Side-chain replacements in a minibinder directed at a bacterial acyl dehydratase

The target was a bacterial acyl dehydratase, or one domain of it, with the sequence: MTFTPEMAKVGDILPPLSFGPITRTKLALYAGASGDHNPIHIDTDFAKKAGLQDVFAHGMLSMAQLGRVATDWAGIDRLRGLSSRFTALTPVGATVTCEGRIAEKFEQDGAPMLRIALTATIDDGTQTLRGEALISAA

The starting design was a minibinder of 81 residues: MTLDEFAAQVRRDYPDEVDVIDNPDGSVTFYATTRLAWQLASDFPSAVGPEAFPQGGIDIEFRFDPDDTVRPAELRVRVAN

Computed backbone of the complex, before any changes:
């Protein structure tokens, strides 16, 4: 079911988005593309010396996909804000599901806006990101 | 690395590209291009590392001004406890 930002109601559910399983190859490619070359995400020897079992995904890889829940629906031109709290690490092998719900309709400088509540959750039920998108409803 | 140390590093590395504002609540705001703001948002949590990662997490907040052609992104970073 497709509805527009102008027609959206509090409680409406957006189409979810999933990505993964997270692979070390994907993290290496993302490191190159993003410029975040921290070895904790790409060098397993470094991660083990730091006391971890393996590398883990860049948080911003997940935040990018979280934002797509809103922008795939509303279009990038309507995006006015994106925020998230990183609450857990995303391990290699995880599949991440991003979900969105219209949490609030409000006005900013006389223009209609939507607040979309966003979550990212991995296979075992752990929430890795909790945040929101701000979308123009004009 | 602490958020204050990161902010000092950004001031040194991007003096002409990023405006850095220390907020009273301990958060830091960065005004930049969208690409650079995204890079900074990725860099800070990675620079903190897993052992020093704050219990309350790290808040990353973007606001975008579609009319600003120079620094359209406002990034605010906060360590939550």
């Amino acid at each position: 079911m497709t509805f527009t930002p102008e027609m959206a109601k509090v409680g409406d559910i957006l189409p979810p988005l999933s990505f993964g399983p997270i692979t070390r190859t994907k993290l290496a490619l993302y490191a190159g593309a993003s410029g975040d070359h921290n070895p904790i995400h790409i060098d397993t020897d470094f991660a083990k010396k730091a006391g971890l079992q393996d590398v883990f995904a860049h948080g911003m890889l997940s935040m990018a996909q979280l934002g797509r829940v809103a922008t795939d629906w509303a279009g990038i031109d309507r995006l006015r804000g994106l925020s998230s709290r990183f609450t857990a690490l995303t391990p290699v092998g995880a599949t991440v599901t991003c979900e969105g719900r219209i949490a609030e309709k409000f006005e900013q400088d006389g223009a209609p806006m939507l607040r979309i509540a966003l979550t990212a959750t991995i296979d075992d039920g752990t929430q890795t990101l909790r945040g929101e998108a701000l979308i123009s409803a004009a | 690395m602490t958020l204050d140390e990161f902010a000092a590093q950004v001031r040194r590395d991007y003096p002409d590209e990023v405006d850095v504002i220390d907020n009273p609540d301990g958060s830091v705001t960065f005004y930049a291009t969208t690409r650079l703001a995204w890079q900074l948002a990725s860099d800070f949590p990675s620079a903190v590392g897993p052992e020093a990662f704050p219990q309350g997490g790290i808040d990353i907040e973007f606001r975008f001004d579609p009319d600003d052609t120079v620094r359209p992104a406002e990034l605010r970073v906060r360590v939550a406890n």

The site had two parts. The binder's third strand, from Ile58 to Phe64, paired through backbone hydrogen bonds with the target strand running from Arg80 to Phe86. Alongside it, the binder's second helix lay across the target's helical Met60 and reached its loop residues Asp36, Asn38 and Phe56. All structures and effects on binding described here came from computation, not experiment.

Round 1 made F62V in the binder's third strand, where Phe62 rested against the target's Met60 and Met63. The replacement was predicted to impair engagement, and the starting sequence remained the working design. Valine kept the backbone hydrogen bond to target Leu82 but reached neither methionine, which suggested that it was too short to cover this nonpolar patch.

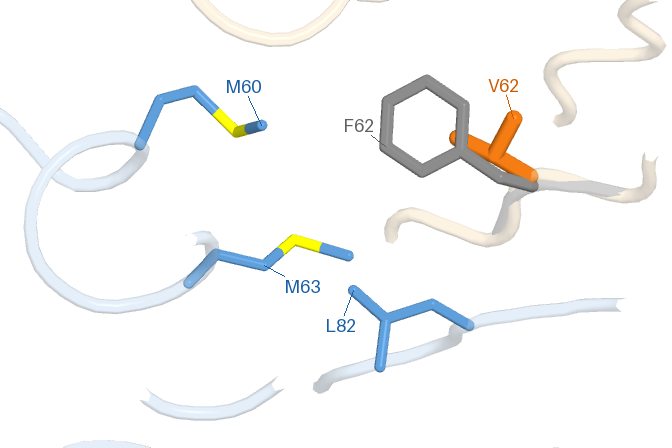
F62V is shown with target Met60, Met63 and Leu82, with the old side chain in gray, the new one in orange and target residues in blue. These views use one predicted model apiece and draw its polar contacts as dashes; the text goes by what most predictions agree on, which may be fewer bonds.

Round 2 combined I60H and F62W in the same strand, where Ile60 touched target Met63 and Phe86, and Phe62 both methionines. The pair greatly decreased predicted affinity and was discarded. The binder could not be placed reliably, so no contacts explained the loss. A polar ring and a bulkier one may have fitted poorly, but their effects could not be separated.

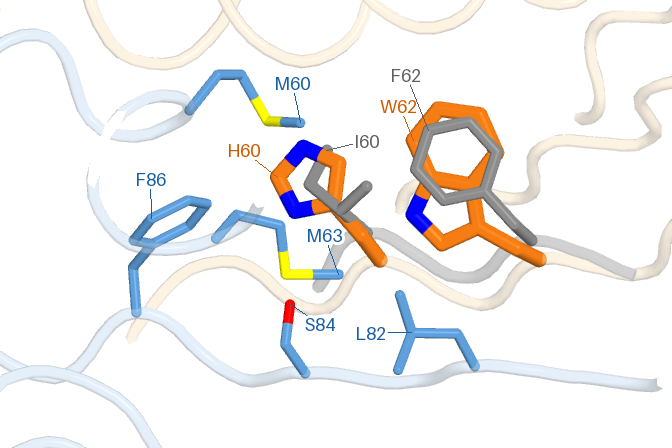
I60H and F62W are shown with target Met60, Met63 and Phe86.

Round 3 introduced P45H in the second helix, where proline touched target Phe86. Predicted affinity was much improved, and the variant became the working design. Histidine kept that contact and also reached target Gly59, while binder Phe53, Ile58 and Ala80 gained contacts and a few others were lost. The larger ring probably filled unused space, and removing proline may also have eased the helix.

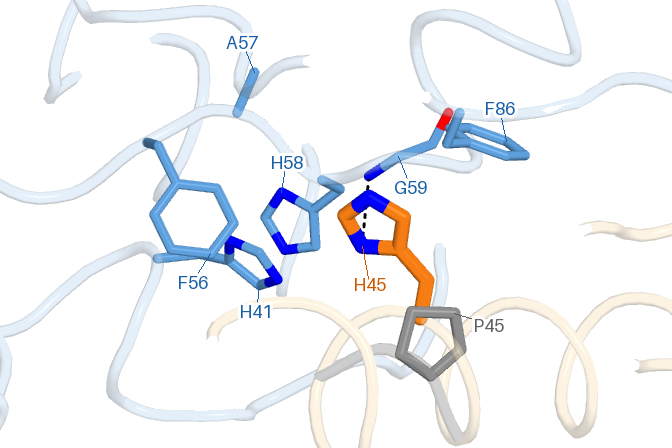
P45H is shown with target Phe56, Gly59 and Phe86.

Round 4 tested E61D at a strand position lying against target Ser83. The variant was expected to bind about equally well and was not retained. Aspartate kept the charge and added a hydrogen bond to that serine, apparently to little effect.

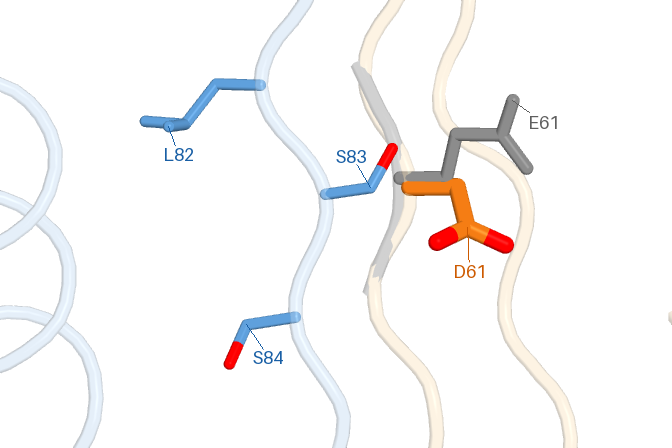
E61D is shown with target Leu82, Ser83 and Ser84.

Round 5 made Q39R in the second helix, where glutamine had no steady contact with the target. The modelled complex was about as tight as before, and Gln39 stayed. Arginine formed a hydrogen bond to the backbone of target Gly35, a gain perhaps offset by the cost of ordering a long, flexible side chain.

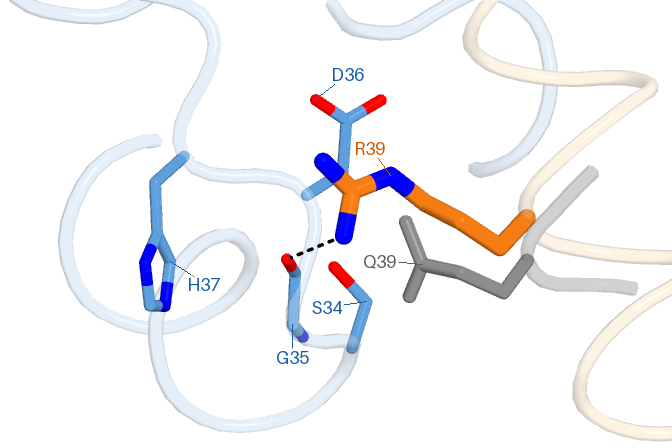
Q39R is shown with target Ser34 to His37.

Round 6 paired I60V with F62V, shortening the strand residues that touched target Phe86 and the two methionines, respectively. Predicted binding fell sharply, and neither replacement was kept. Val60 touched target Met63 and Phe86, but Val62 again lost both methionines. Because both backbone hydrogen bonds survived, reduced nonpolar burial was the likely cause, although the share of each replacement was uncertain.

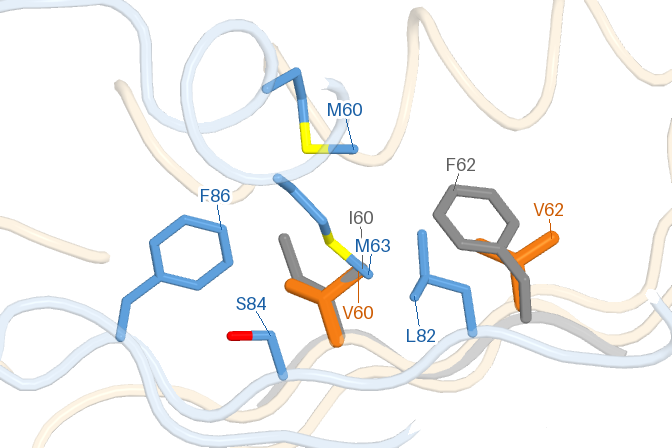
I60V and F62V are shown with target Met60, Met63 and Phe86.

Round 7 introduced W38F in the second helix, where tryptophan covered target Met60, Met63 and Ala64. Engagement was predicted to suffer, so Trp38 was retained. Phenylalanine reached only Met60, suggesting that the broader indole ring was needed to span this face of the target helix.

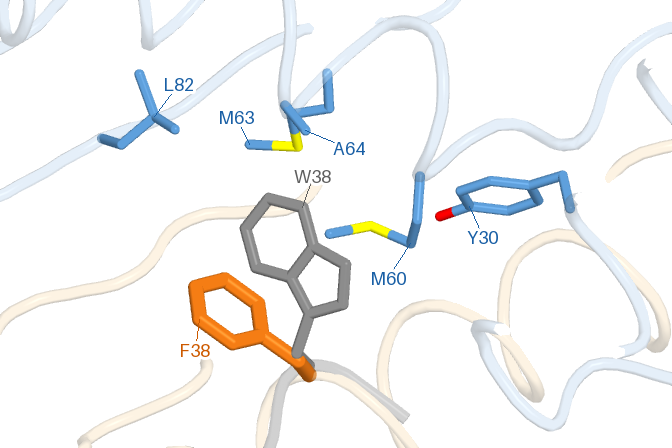
W38F is shown with target Met60, Met63 and Ala64.

Round 8 combined E61D, beside target Ser83, with A80V, at a binder loop position touching target Arg85. The change increased predicted affinity, and both replacements entered the working design. Asp61 again bonded to the serine and Val80 stayed against the arginine, while binder Phe53 gained target Ala88 and Ile60 regained target Met63. Since E61D alone had made little difference to the same design, valine probably supplied the benefit, alone or with the aspartate, perhaps by covering more of the arginine's aliphatic stem.

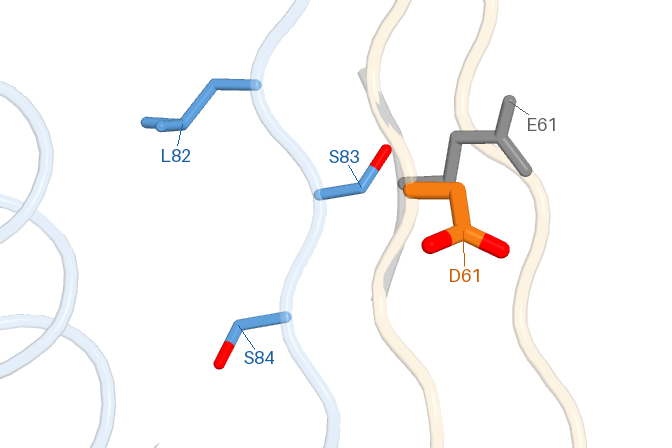
E61D is shown with target Ser83 and the flanking Leu82 and Ser84.

Round 9 tested I60Y, where the strand's isoleucine lay against target Met63 and Phe86. The variant was expected to bind worse and was set aside. Tyrosine kept those contacts and added target Met60, but binder His45 lost target Gly59, and Phe53 lost target Ala88 and Leu89. The large ring seemed to gain its own contact by displacing the neighbouring binder helix.

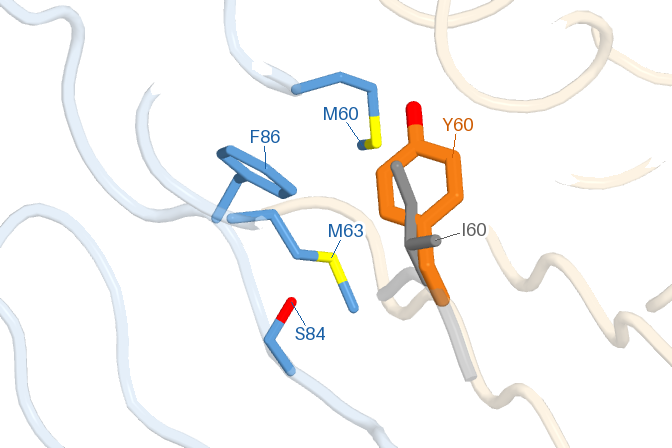
I60Y is shown with target Met60, Met63 and Phe86.

Round 10 made F64H at the end of the paired strand, where phenylalanine lay over target Leu79, Arg80 and Gly81. The modelled complex was weaker, and Phe64 stayed. Histidine only grazed Arg80 and lost the backbone hydrogen bond to it, and binder Pro66 also lost contact. A nonpolar ring probably helped to hold this end of the strand down.

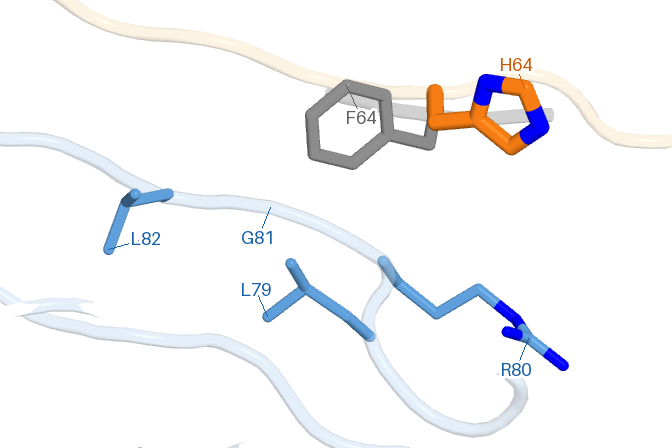
F64H is shown with target Leu79 to Leu82.

Round 11 introduced S42N in the second helix, where serine hydrogen-bonded to target Asp36 and touched target Met60. Predicted binding moved downward, so serine was kept. Asparagine touched both residues without forming the bond, which implied that the short hydroxyl was better placed to meet the carboxylate.

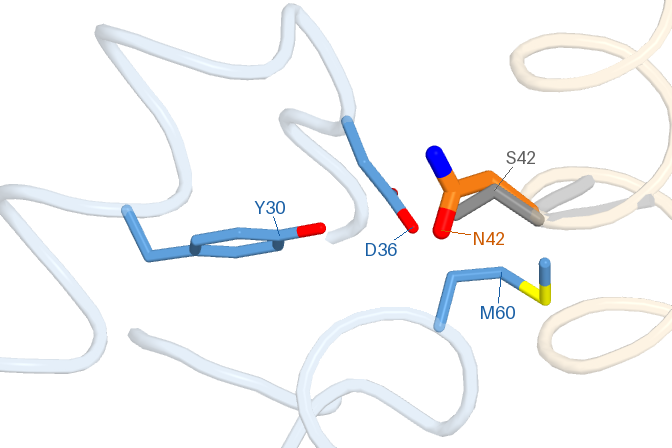
S42N is shown with target Tyr30, Asp36 and Met60.

Round 12 tested F53I farther along that helix, where phenylalanine met target Phe86, Thr87, Ala88 and Leu89. The replacement was predicted to enhance engagement and joined the working design. Isoleucine touched the same residues, and binder Ser46 gained a hydrogen bond to target Asp36. The local contacts did not explain the gain, though a smaller side chain may have let the helix settle more comfortably.

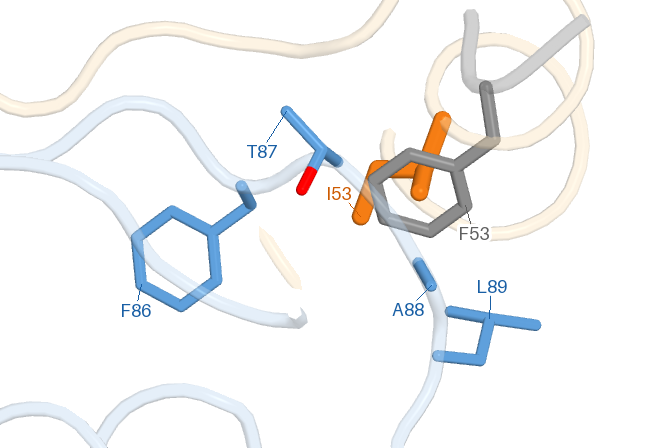
F53I is shown with target Phe86 to Leu89.

Round 13 shortened that residue with I53V, against the same stretch of the target. The change did not appreciably alter predicted affinity, and Ile53 stayed. Valine preserved the contacts, so a compact branched side chain appeared sufficient.

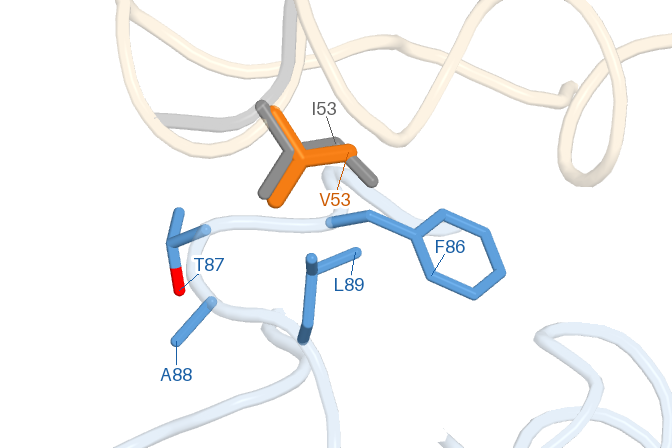
I53V is shown with target Phe86 to Leu89.

Round 14 combined I58K, at the strand residue resting on target Phe86, with V80A, beside target Arg85. Predicted affinity was greatly reduced, and the pair was discarded. Lys58 kept the backbone hydrogen bond but lost the packing against Phe86, while Ala80 scarcely reached Arg85. Both losses of nonpolar contact may have contributed, as may a positive charge near the arginine, but lysine was never tested alone.

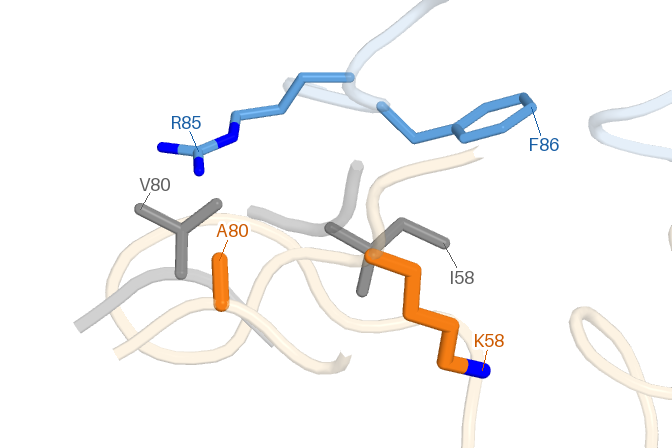
I58K and V80A are shown with target Arg85 and Phe86.

Round 15 made I60S, replacing the isoleucine that bridged target Met63 and Phe86. The variant was expected to bind worse and was not kept. Serine retained Met63 and the backbone bond to target Ser84 but lost Phe86. Taken with the tyrosine result, this suggested a space suited to a nonpolar side chain of intermediate size.

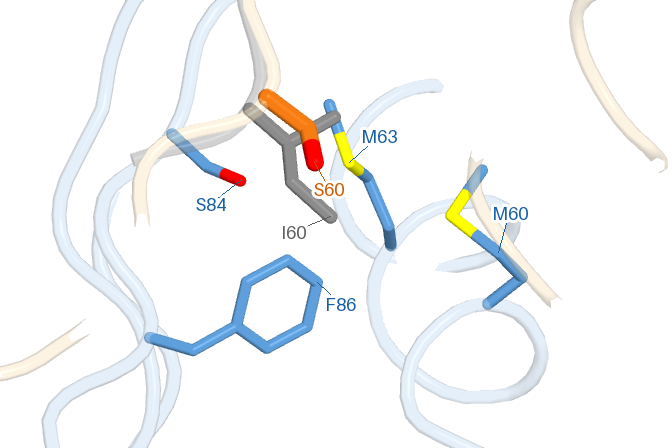
I60S is shown with target Met63, Ser84 and Phe86.

Round 16 introduced D61L, removing the aspartate that hydrogen-bonded to target Ser83. The modelled complex was essentially no different in strength, and Asp61 remained. Leucine touched the serine without bonding to it, a further sign that this hydrogen bond mattered little.

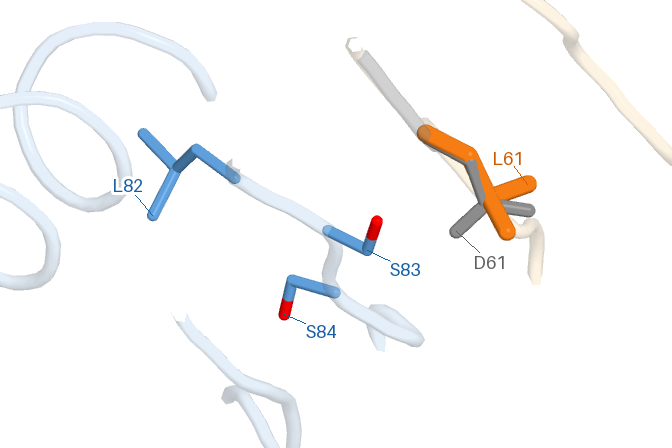
D61L is shown with target Leu82, Ser83 and Ser84.

Round 17 tested P50V in the second helix, where proline touched target Phe56. Predicted binding stayed roughly level, and Pro50 was retained. Valine added target Ile40, but binder Ser42, His45 and Ser46 each gave up an interaction, so gains and losses may have cancelled.

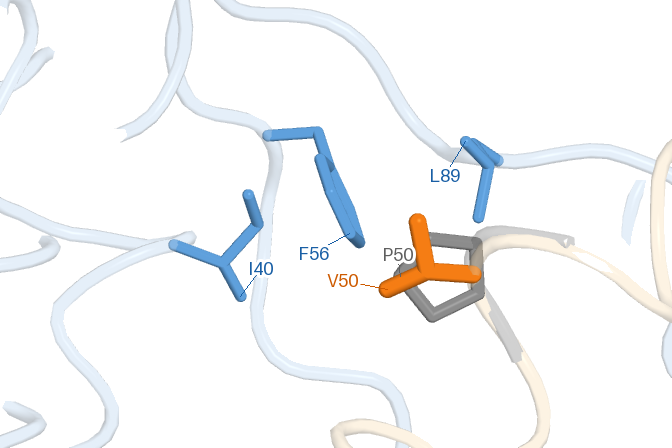
P50V is shown with target Ile40, Phe56 and Leu89.

Round 18 made P66Y in the loop after the third strand, where proline leaned on target Arg80. Engagement was predicted to be about the same, and the replacement was not adopted. Tyrosine kept that contact and bonded to the backbone of target Leu79, possibly too near the edge of the site to add much.

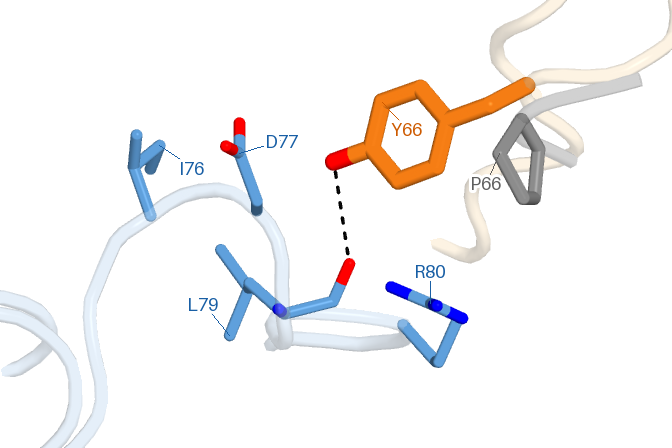
P66Y is shown with target Leu79 and Arg80.

The best design was the one reached in round 12, which carried P45H, F53I, E61D and A80V and was predicted to bind far better than the start. Its sequence was: MTLDEFAAQVRRDYPDEVDVIDNPDGSVTFYATTRLAWQLASDFHSAVGPEAIPQGGIDIDFRFDPDDTVRPAELRVRVVN

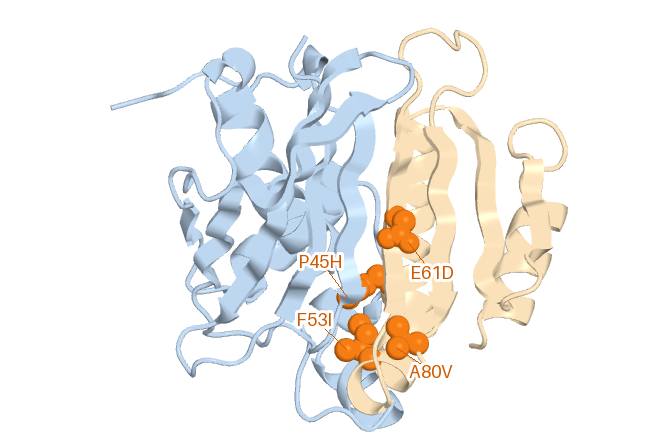
The whole final complex is shown with the target in pale blue, the binder in pale orange and the side chains that differ from the start as orange spheres.

Overall, the predictions favored a binder strand paired with target Arg80 to Phe86 and presenting nonpolar side chains at alternate positions: isoleucine at 58 and 60, and phenylalanine at 62 and 64. On the binder helix, they favored a broad Trp38 over the target methionines, a small Ser42 bonded to target Asp36, histidine rather than proline at 45, and a branched aliphatic residue at 53. Valine appeared preferable to alanine at binder position 80, whereas positions 39, 50, 61 and 66 tolerated the replacements tried, and added hydrogen bonds there brought no clear benefit. The changes to avoid, on these predictions, were shrinking binder Trp38 or Phe62, enlarging Ser42 or Ile60, and placing polar side chains on the nonpolar face of the strand.